User: How does a minibinder grip a loop-rich site where acidic and basic side chains mingle around a tryptophan? The target is a Cupin 2 conserved barrel domain-containing protein from the Parcubacteria group.

Target: MKDCVLIRKKEVNNVLALEPMRGKRQLEPFRALFLSKKIPFGIMEDHEVSEAEAEVHKHEADLWIGLEGKAEFIYGGELVEPWIREGTHSNELGGEDIKGGTKVVLKAGDILYIPAGQPHMHTSSKTARMLIIKIPER

Starting binder: MKIQELHNLALPGSTLRGVDSRGRRSLIEVDIYAGTPLDYIERRFERVFEKASGRDATFRILRVEPAPDGFQRVYLLMEEEEQ

The two are predicted to dock like this:
Amino acid sequence: MKDCVLIRKKEVNNVLALEPMRGKRQLEPFRALFLSKKIPFGIMEDHEVSEAEAEVHKHEADLWIGLEGKAEFIYGGELVEPWIREGTHSNELGGEDIKGGTKVVLKAGDILYIPAGQPHMHTSSKTARMLIIKIPER
Amino acid sequence: MKIQELHNLALPGSTLRGVDSRGRRSLIEVDIYAGTPLDYIERRFERVFEKASGRDATFRILRVEPAPDGFQRVYLLMEEEEQ
Repeated sequence: MKDCVLIRKKEVNNVLALEPMRGKRQLEPFRALFLSKKIPFGIMEDHEVSEAEAEVHKHEADLWIGLEGKAEFIYGGELVEPWIREGTHSNELGGEDIKGGTKVVLKAGDILYIPAGQPHMHTSSKTARMLIIKIPER
Repeated sequence: MKIQELHNLALPGSTLRGVDSRGRRSLIEVDIYAGTPLDYIERRFERVFEKASGRDATFRILRVEPAPDGFQRVYLLMEEEEQ
């Protein structure tokens, strides 16, 4: 049985005060808690990212909540030039692009639900910070 | 731009293991999700470096090894163009 975890607003604000790093990362200390499976979520930072790998998670939904800045998402459609991430029982796919997807901007306070199996990718020309919650599906 | 940042821009989720730079050449050792096509890796690094630095370099994979936890260890030779 897992323990309950409470994260206070001050702890979130401390993380959001970190200097951004070019590229994509999940912010500490929440990343460590996520990797150790103590929480099913983290805070993603996209900073000065113009292109990203497209992804599919066959048994996992993403719930994205904007915290700071804005990110450009493409979701749905079809994964272009897909490959299987080895060691994932073919459940995780990468891809070069998305064809025919929906393009949106996720701003602070916006909520985006991406069901399992849906292609998606995200970028930001500046700094975006978003809560990402992983939800098991099927 | 810092060469140490390239992997984070080119292939998010990768892990930089080391960089050894000598003149116009840099050897970049990076763990990348296994199954990622090698030509895609080279193109991503070239495109990202050009966009981030305004300079051109070629990236050629010299060697690939298995790595733990679903990664492949890629050894990239980066060569910047002469001025």

Advisor: It has to offset the cost of stripping water from charged groups while covering nonpolar surface. All structures and outcomes here are computed predictions, with no experiment behind them.

User: What do the binder mutations N8L, L9S and T36I do?

Advisor: This mutant underperforms the start in silico. In helix 1, N8 originally hydrogen-bonds to the backbone of target R22 and L9 lies against target R22 and G23, while loop residue T36 meets target W83. The mutant has no reliable placement, and the three effects cannot be separated.

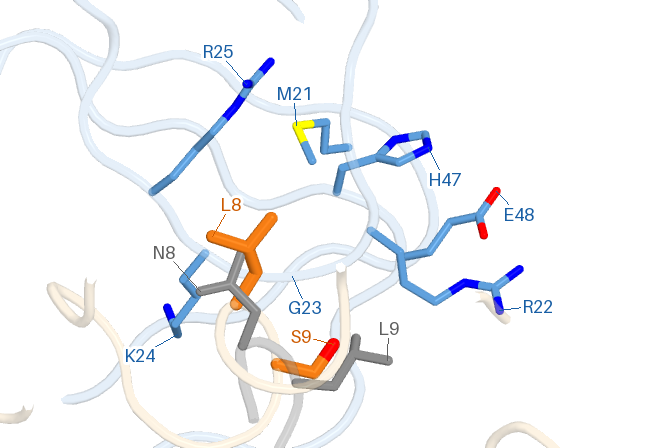
N8L and L9S near target R22 and G23, with old side chains gray, new ones orange and target residues blue. Here and below, any dashes link polar atoms that lie close in one sampled model; a bond that most other predictions lack is treated as absent in the text.

User: What about N8I with Y33W?

Advisor: The modelled interface deteriorates, leaving no trustworthy pose. Isoleucine lacks the amide that bonds to target R22, and tryptophan enlarges the strand 2 ring resting on target R85. Either could be responsible.

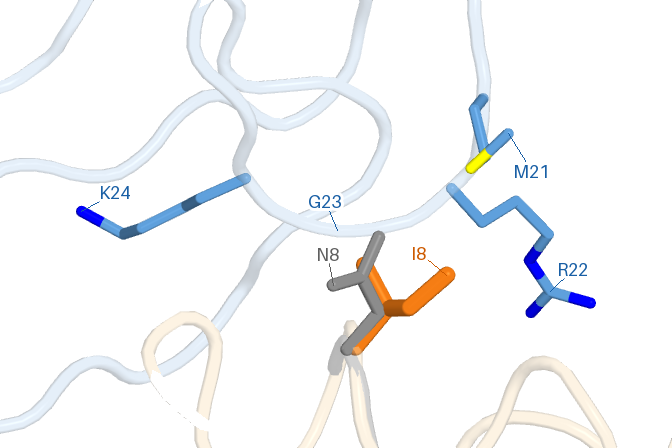
N8I overlaid on the earlier pose, near target R22 and G23.

User: And N8G with Y33R?

Advisor: It is expected to be a weaker binder than the start, and its position is uncertain. Glycine removes the same amide and may loosen helix 1, while arginine puts positive charge beside target R85.

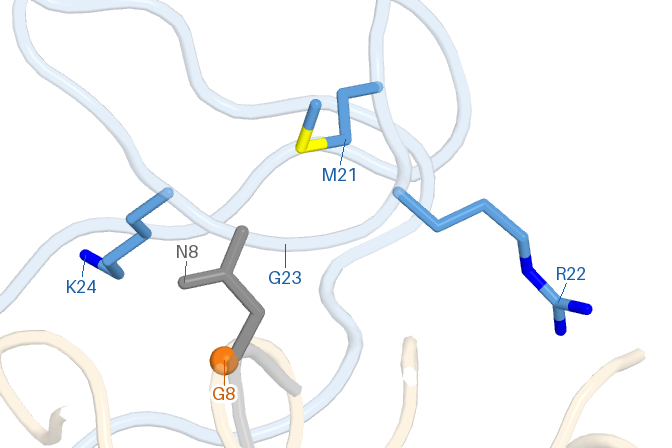
N8G overlaid on the earlier pose, beside target M21 through K24.

User: How do G35H and R44N fare?

Advisor: They underperform in silico, with no dependable pose. Histidine may crowd a loop that only grazes target W83, I84 and E86. In helix 2, asparagine cannot reproduce the salt bridge from R44 to target E51.

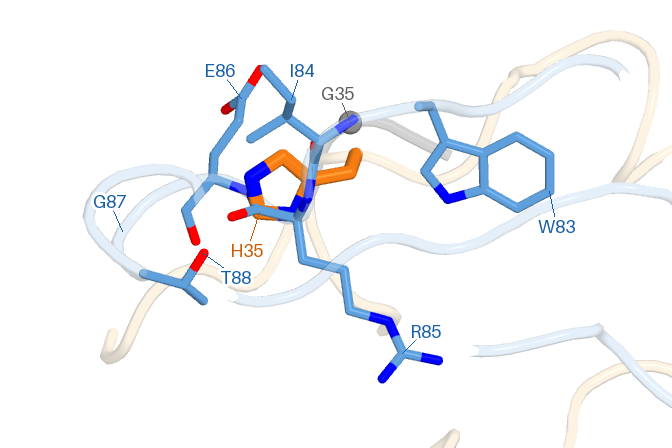
G35H overlaid on the earlier pose, near target W83, I84 and E86.

User: What happens with A34K and G70H?

Advisor: The modelled interface deteriorates. Binder A34 pairs backbone to backbone with target E86, which loop residue G70 just brushes. Lysine might seem to suit a glutamate, but the mutant cannot be placed reliably, perhaps because added bulk disturbs that pairing.

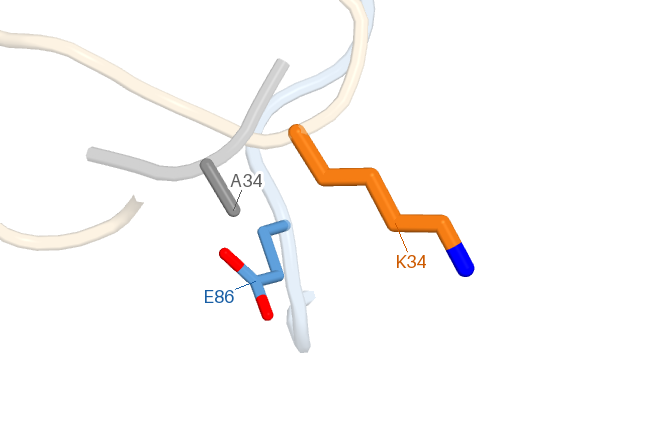
A34K beside target E86.

User: And E5Y with R47M?

Advisor: Weaker binding is expected, with an unresolved pose. Binder E5 only skims target R22, whereas R47 in helix 2 forms a salt bridge with target E51. Neutral methionine cannot, though tyrosine may also contribute. The start remains the best design so far.

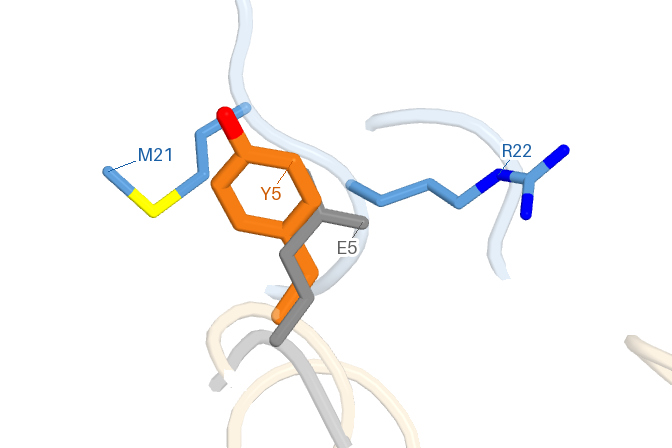
E5Y near target M21 and R22.

User: What does G13D do?

Advisor: It outperforms the start by a wide margin in silico and is carried forward. The loop glycine has no lasting contact, but aspartate forms a salt bridge with target R85, despite lying near acidic target E53 and E55. Binder E5, L9 and Y40 gain contacts with target R22, V49 and E53 respectively, while binder R44 and R47 lose packing against target E51. The benefit may reflect this wider adjustment as well as the bridge.

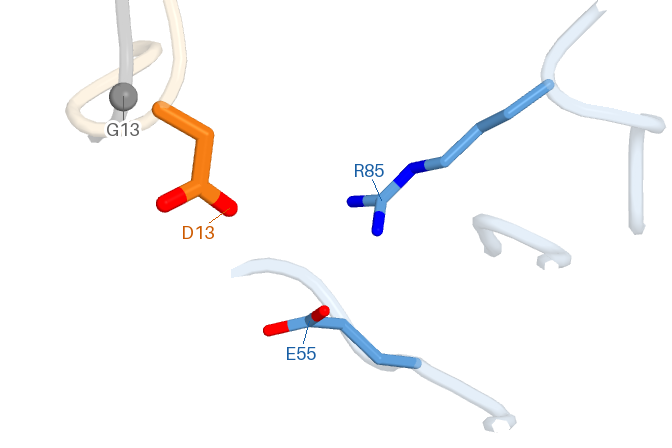
G13D with target E55 and R85.

User: What about adding S14G, T15E and E82R?

Advisor: The modelled interface improves, making this the best design so far. None of these loop positions previously holds a steady contact. Now E15 forms a salt bridge with target R31, G14 grazes that arginine, and R82 stays unengaged. Binder R44 and R47 regain their packing, and Y40 loses its hydrogen bond to target E53. The new bridge is a plausible cause, but it is not isolated.

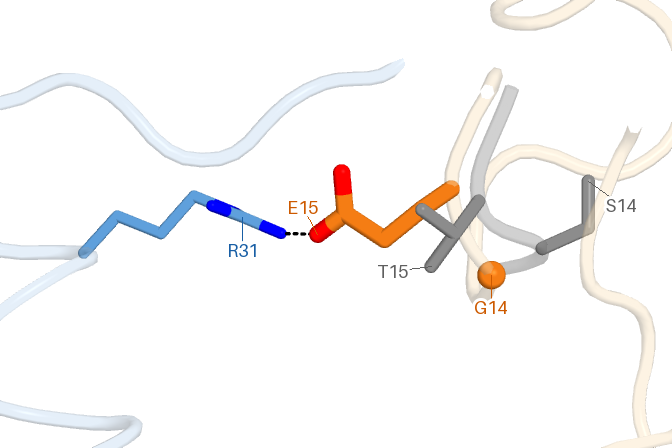
T15E and S14G beside target R31.

User: How about L9K with D13E?

Advisor: This mutant is expected to be a much weaker binder than the best design so far. Binder L9 nestles against target R22, G23 and V49, whereas lysine hardly reaches target E51. The longer E13 trades the bridge to target R85 for contacts with target K24, A52 and like-charged E53. The binder shifts, and its E5 loses a salt bridge to target R22.

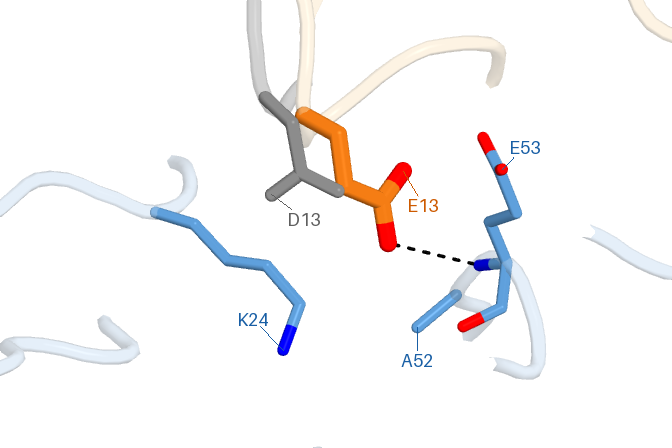
D13E near target K24, A52 and E53, with the old binder overlaid on the new pose.

User: And Y33L alone?

Advisor: It underperforms sharply in silico. Leucine still touches target R85, while binder A34 gains packing on target E86 and binder R47 loses it on target E51. These contacts do not explain so large a drop, although an aromatic face may suit arginine's flat, charged group better.

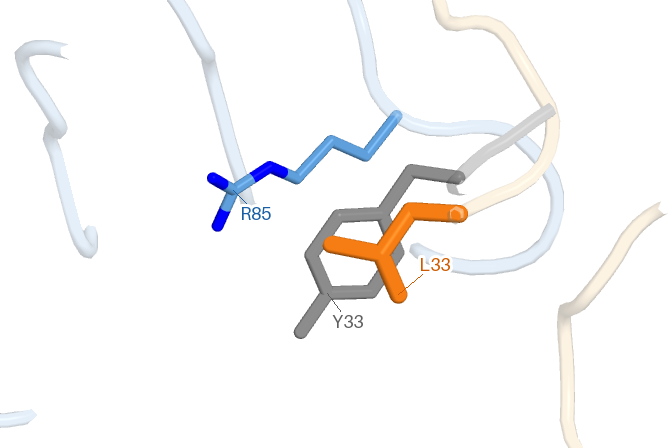
Y33L against target R85.

User: What do D20E and D56R do?

Advisor: The pair outperforms the best design so far in silico, and both are kept. Neither position 20 in strand 1 nor loop position 56 steadily touches the target, before or after. Binder A34 gains packing on target E86, R44 loses packing on target E51, and D13 loses its bridge to target R85. The contacts leave the gain unexplained.

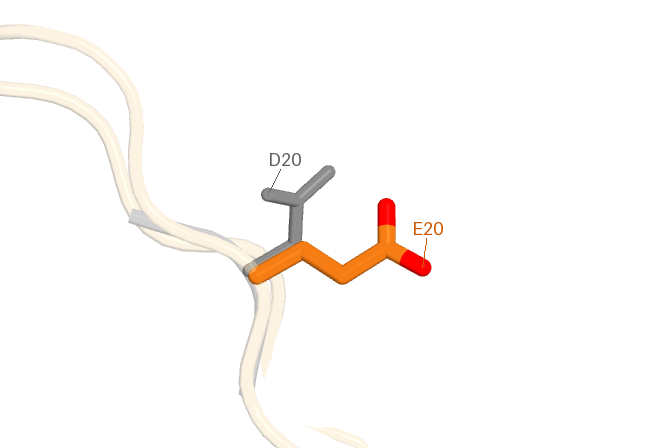
D20E, with no target residue close enough to draw.

User: What about E15D, Y40K and R44I?

Advisor: The modelled interface deteriorates severely, and no credible pose emerges. Aspartate shortens the reach toward target R31, lysine replaces the helix 2 ring lying on target W83 and E96, and isoleucine removes a charge paired with target E51. Any of these could matter.

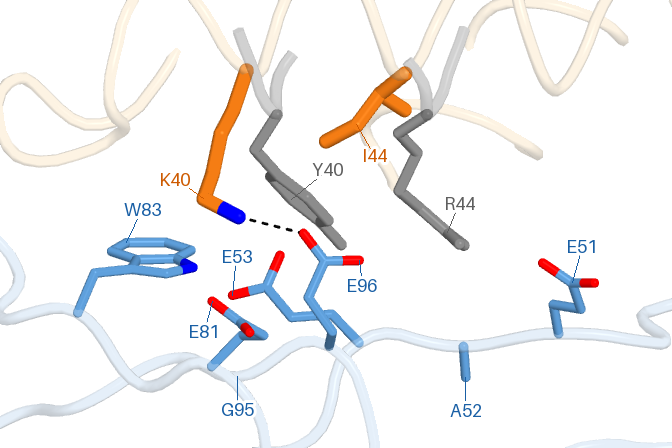
Y40K and R44I near target E51, W83 and E96.

User: How does N8E fare?

Advisor: It is expected to be a far weaker binder. In the best design so far, N8 touches target G23 and shares a backbone hydrogen bond with target K24. Glutamate keeps both and adds contact with target M21, yet binder E15 loses its bridge to target R31. That loss, or the cost of partly burying a charge, may be the reason.

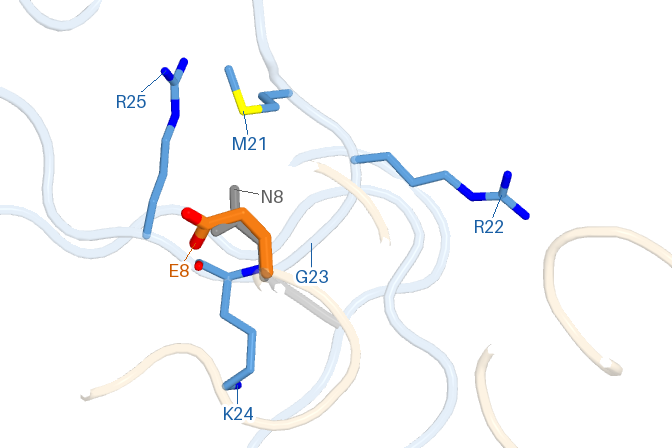
N8E near target M21, G23 and K24.

User: And R44D?

Advisor: It underperforms heavily in silico, without a reliable pose. Binder R44 bridges to target E51 and rests against target A52. Aspartate is shorter and probably repels that glutamate. A need for a long, positive side chain would also fit the mutants containing R44N and R44I.

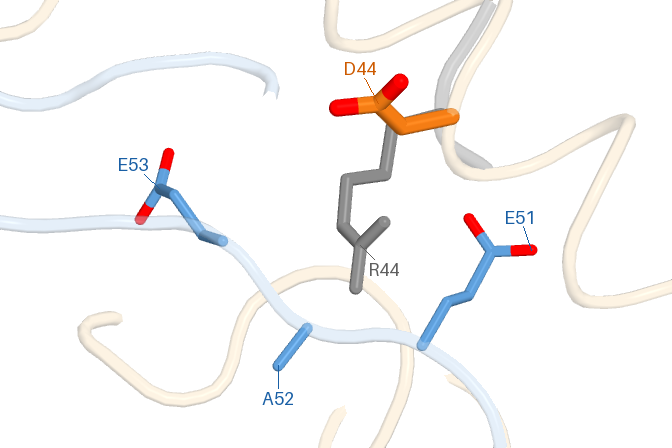
R44D overlaid on the earlier pose, near target E51, A52 and E53.

User: What happens with E5K, Y40L and R47K?

Advisor: Much weaker binding is expected, and the placement becomes uncertain. E5K reverses a charge paired with target R22, Y40L removes the ring against target W83 and E96, and R47K keeps its charge but offers target E51 a different shape. Their individual costs are unknown.

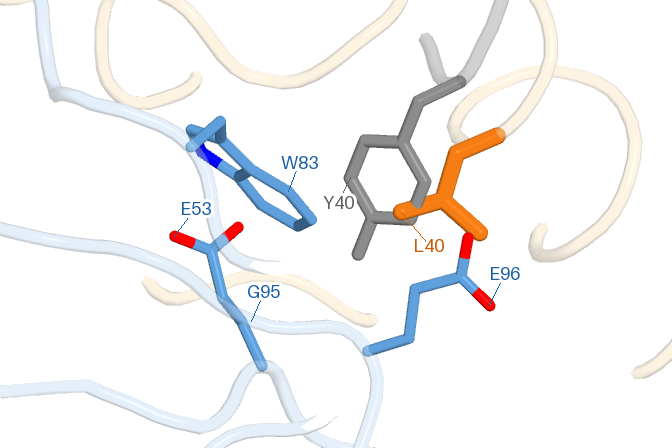
Y40L near target W83 and E96.

User: What about K51R with R63K?

Advisor: The modelled interface holds about level, so neither is adopted. In helix 2, arginine preserves binder K51's salt bridge with target E51 but drops its hydrogen bond to target S50, suggesting that charge matters more here. Position 63 in strand 3 has no steady contact either way.

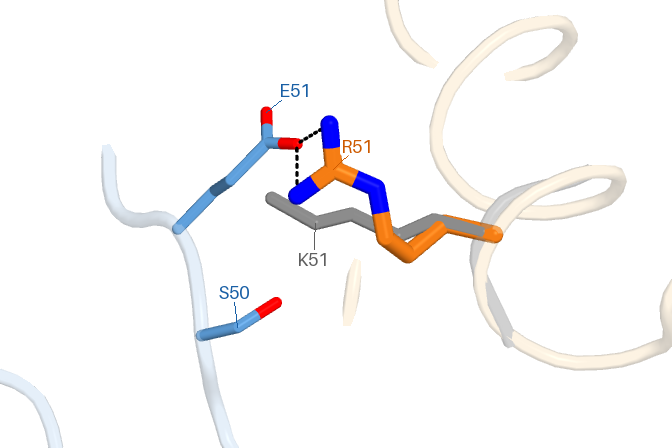
K51R beside target S50 and E51.

User: And E5Q, P12V and T36V?

Advisor: The modelled interface deteriorates greatly, with no settled pose. Glutamine removes the charge facing target R22. The valines replace a rigid loop proline against target K24 and a threonine against target W83, so altered loop shape may contribute too.

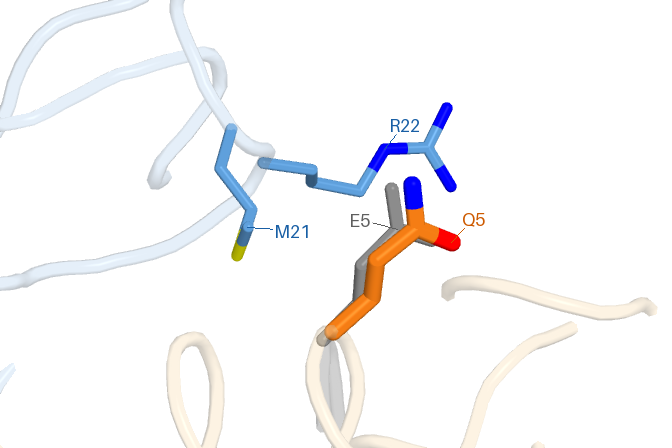
E5Q near target M21 and R22.

User: What does P37W do?

Advisor: It underperforms the best design so far by a large margin in silico. Binder P37 sits against target W83, and the tryptophan mutant cannot be positioned reliably. The large ring may not fit, or the loop may need proline's rigidity.

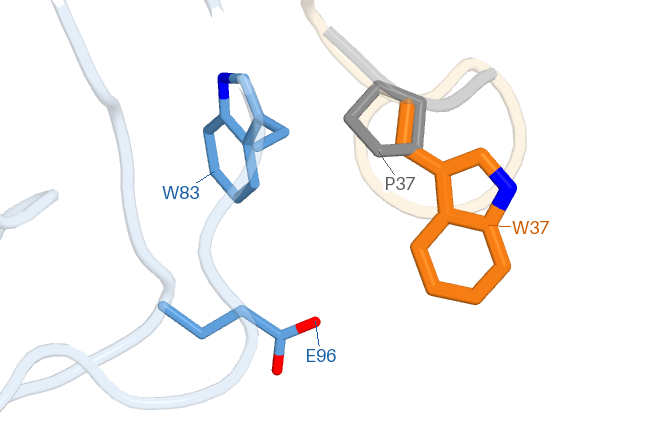
P37W overlaid on the earlier pose, near target W83 and E96.

User: Which design is best overall, and what does this target want?

Advisor: The best carries G13D, S14G, T15E, D20E, D56R and E82R, and is expected to be a much stronger binder than the start.

Its sequence: MKIQELHNLALPDGELRGVESRGRRSLIEVDIYAGTPLDYIERRFERVFEKASGRRATFRILRVEPAPDGFQRVYLLMEEERQ

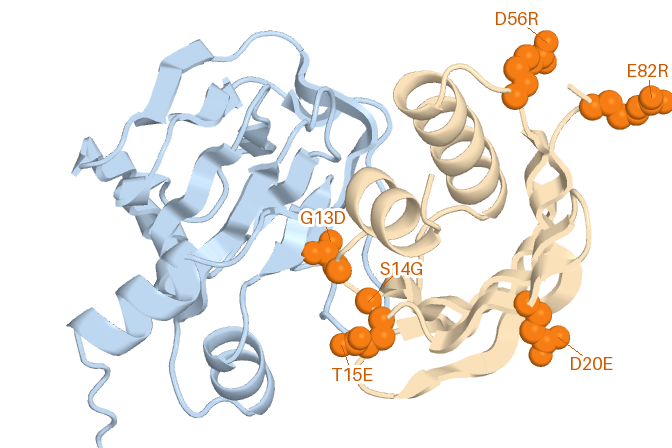
The final complex, with the target pale blue, the binder pale orange and side chains that differ from the start as orange spheres.

The predictions favor charges matched patch by patch. Acidic binder E5 and E15 face target R22 and R31. Long, basic side chains at binder positions 44, 47 and 51 surround target E51, with lysine or arginine serving at 51, and binder R43 pairs with target E96. Aspartate at binder position 13 gives the clearest single gain, although its salt bridge does not persist.

They also favor aromatic binder Y33 against target R85, and compact T36 and P37 joining Y40 around target W83. Binder L9 and P12 supply nonpolar contact, while neutral N8 and small A34 bond to the backbone of target K24 and E86.

The changes to avoid, each costly alone in silico, are glutamate at binder position 8, leucine at 33, tryptophan at 37 and aspartate at 44. Most other preferences rest on modelled contacts or combined mutations and are less certain.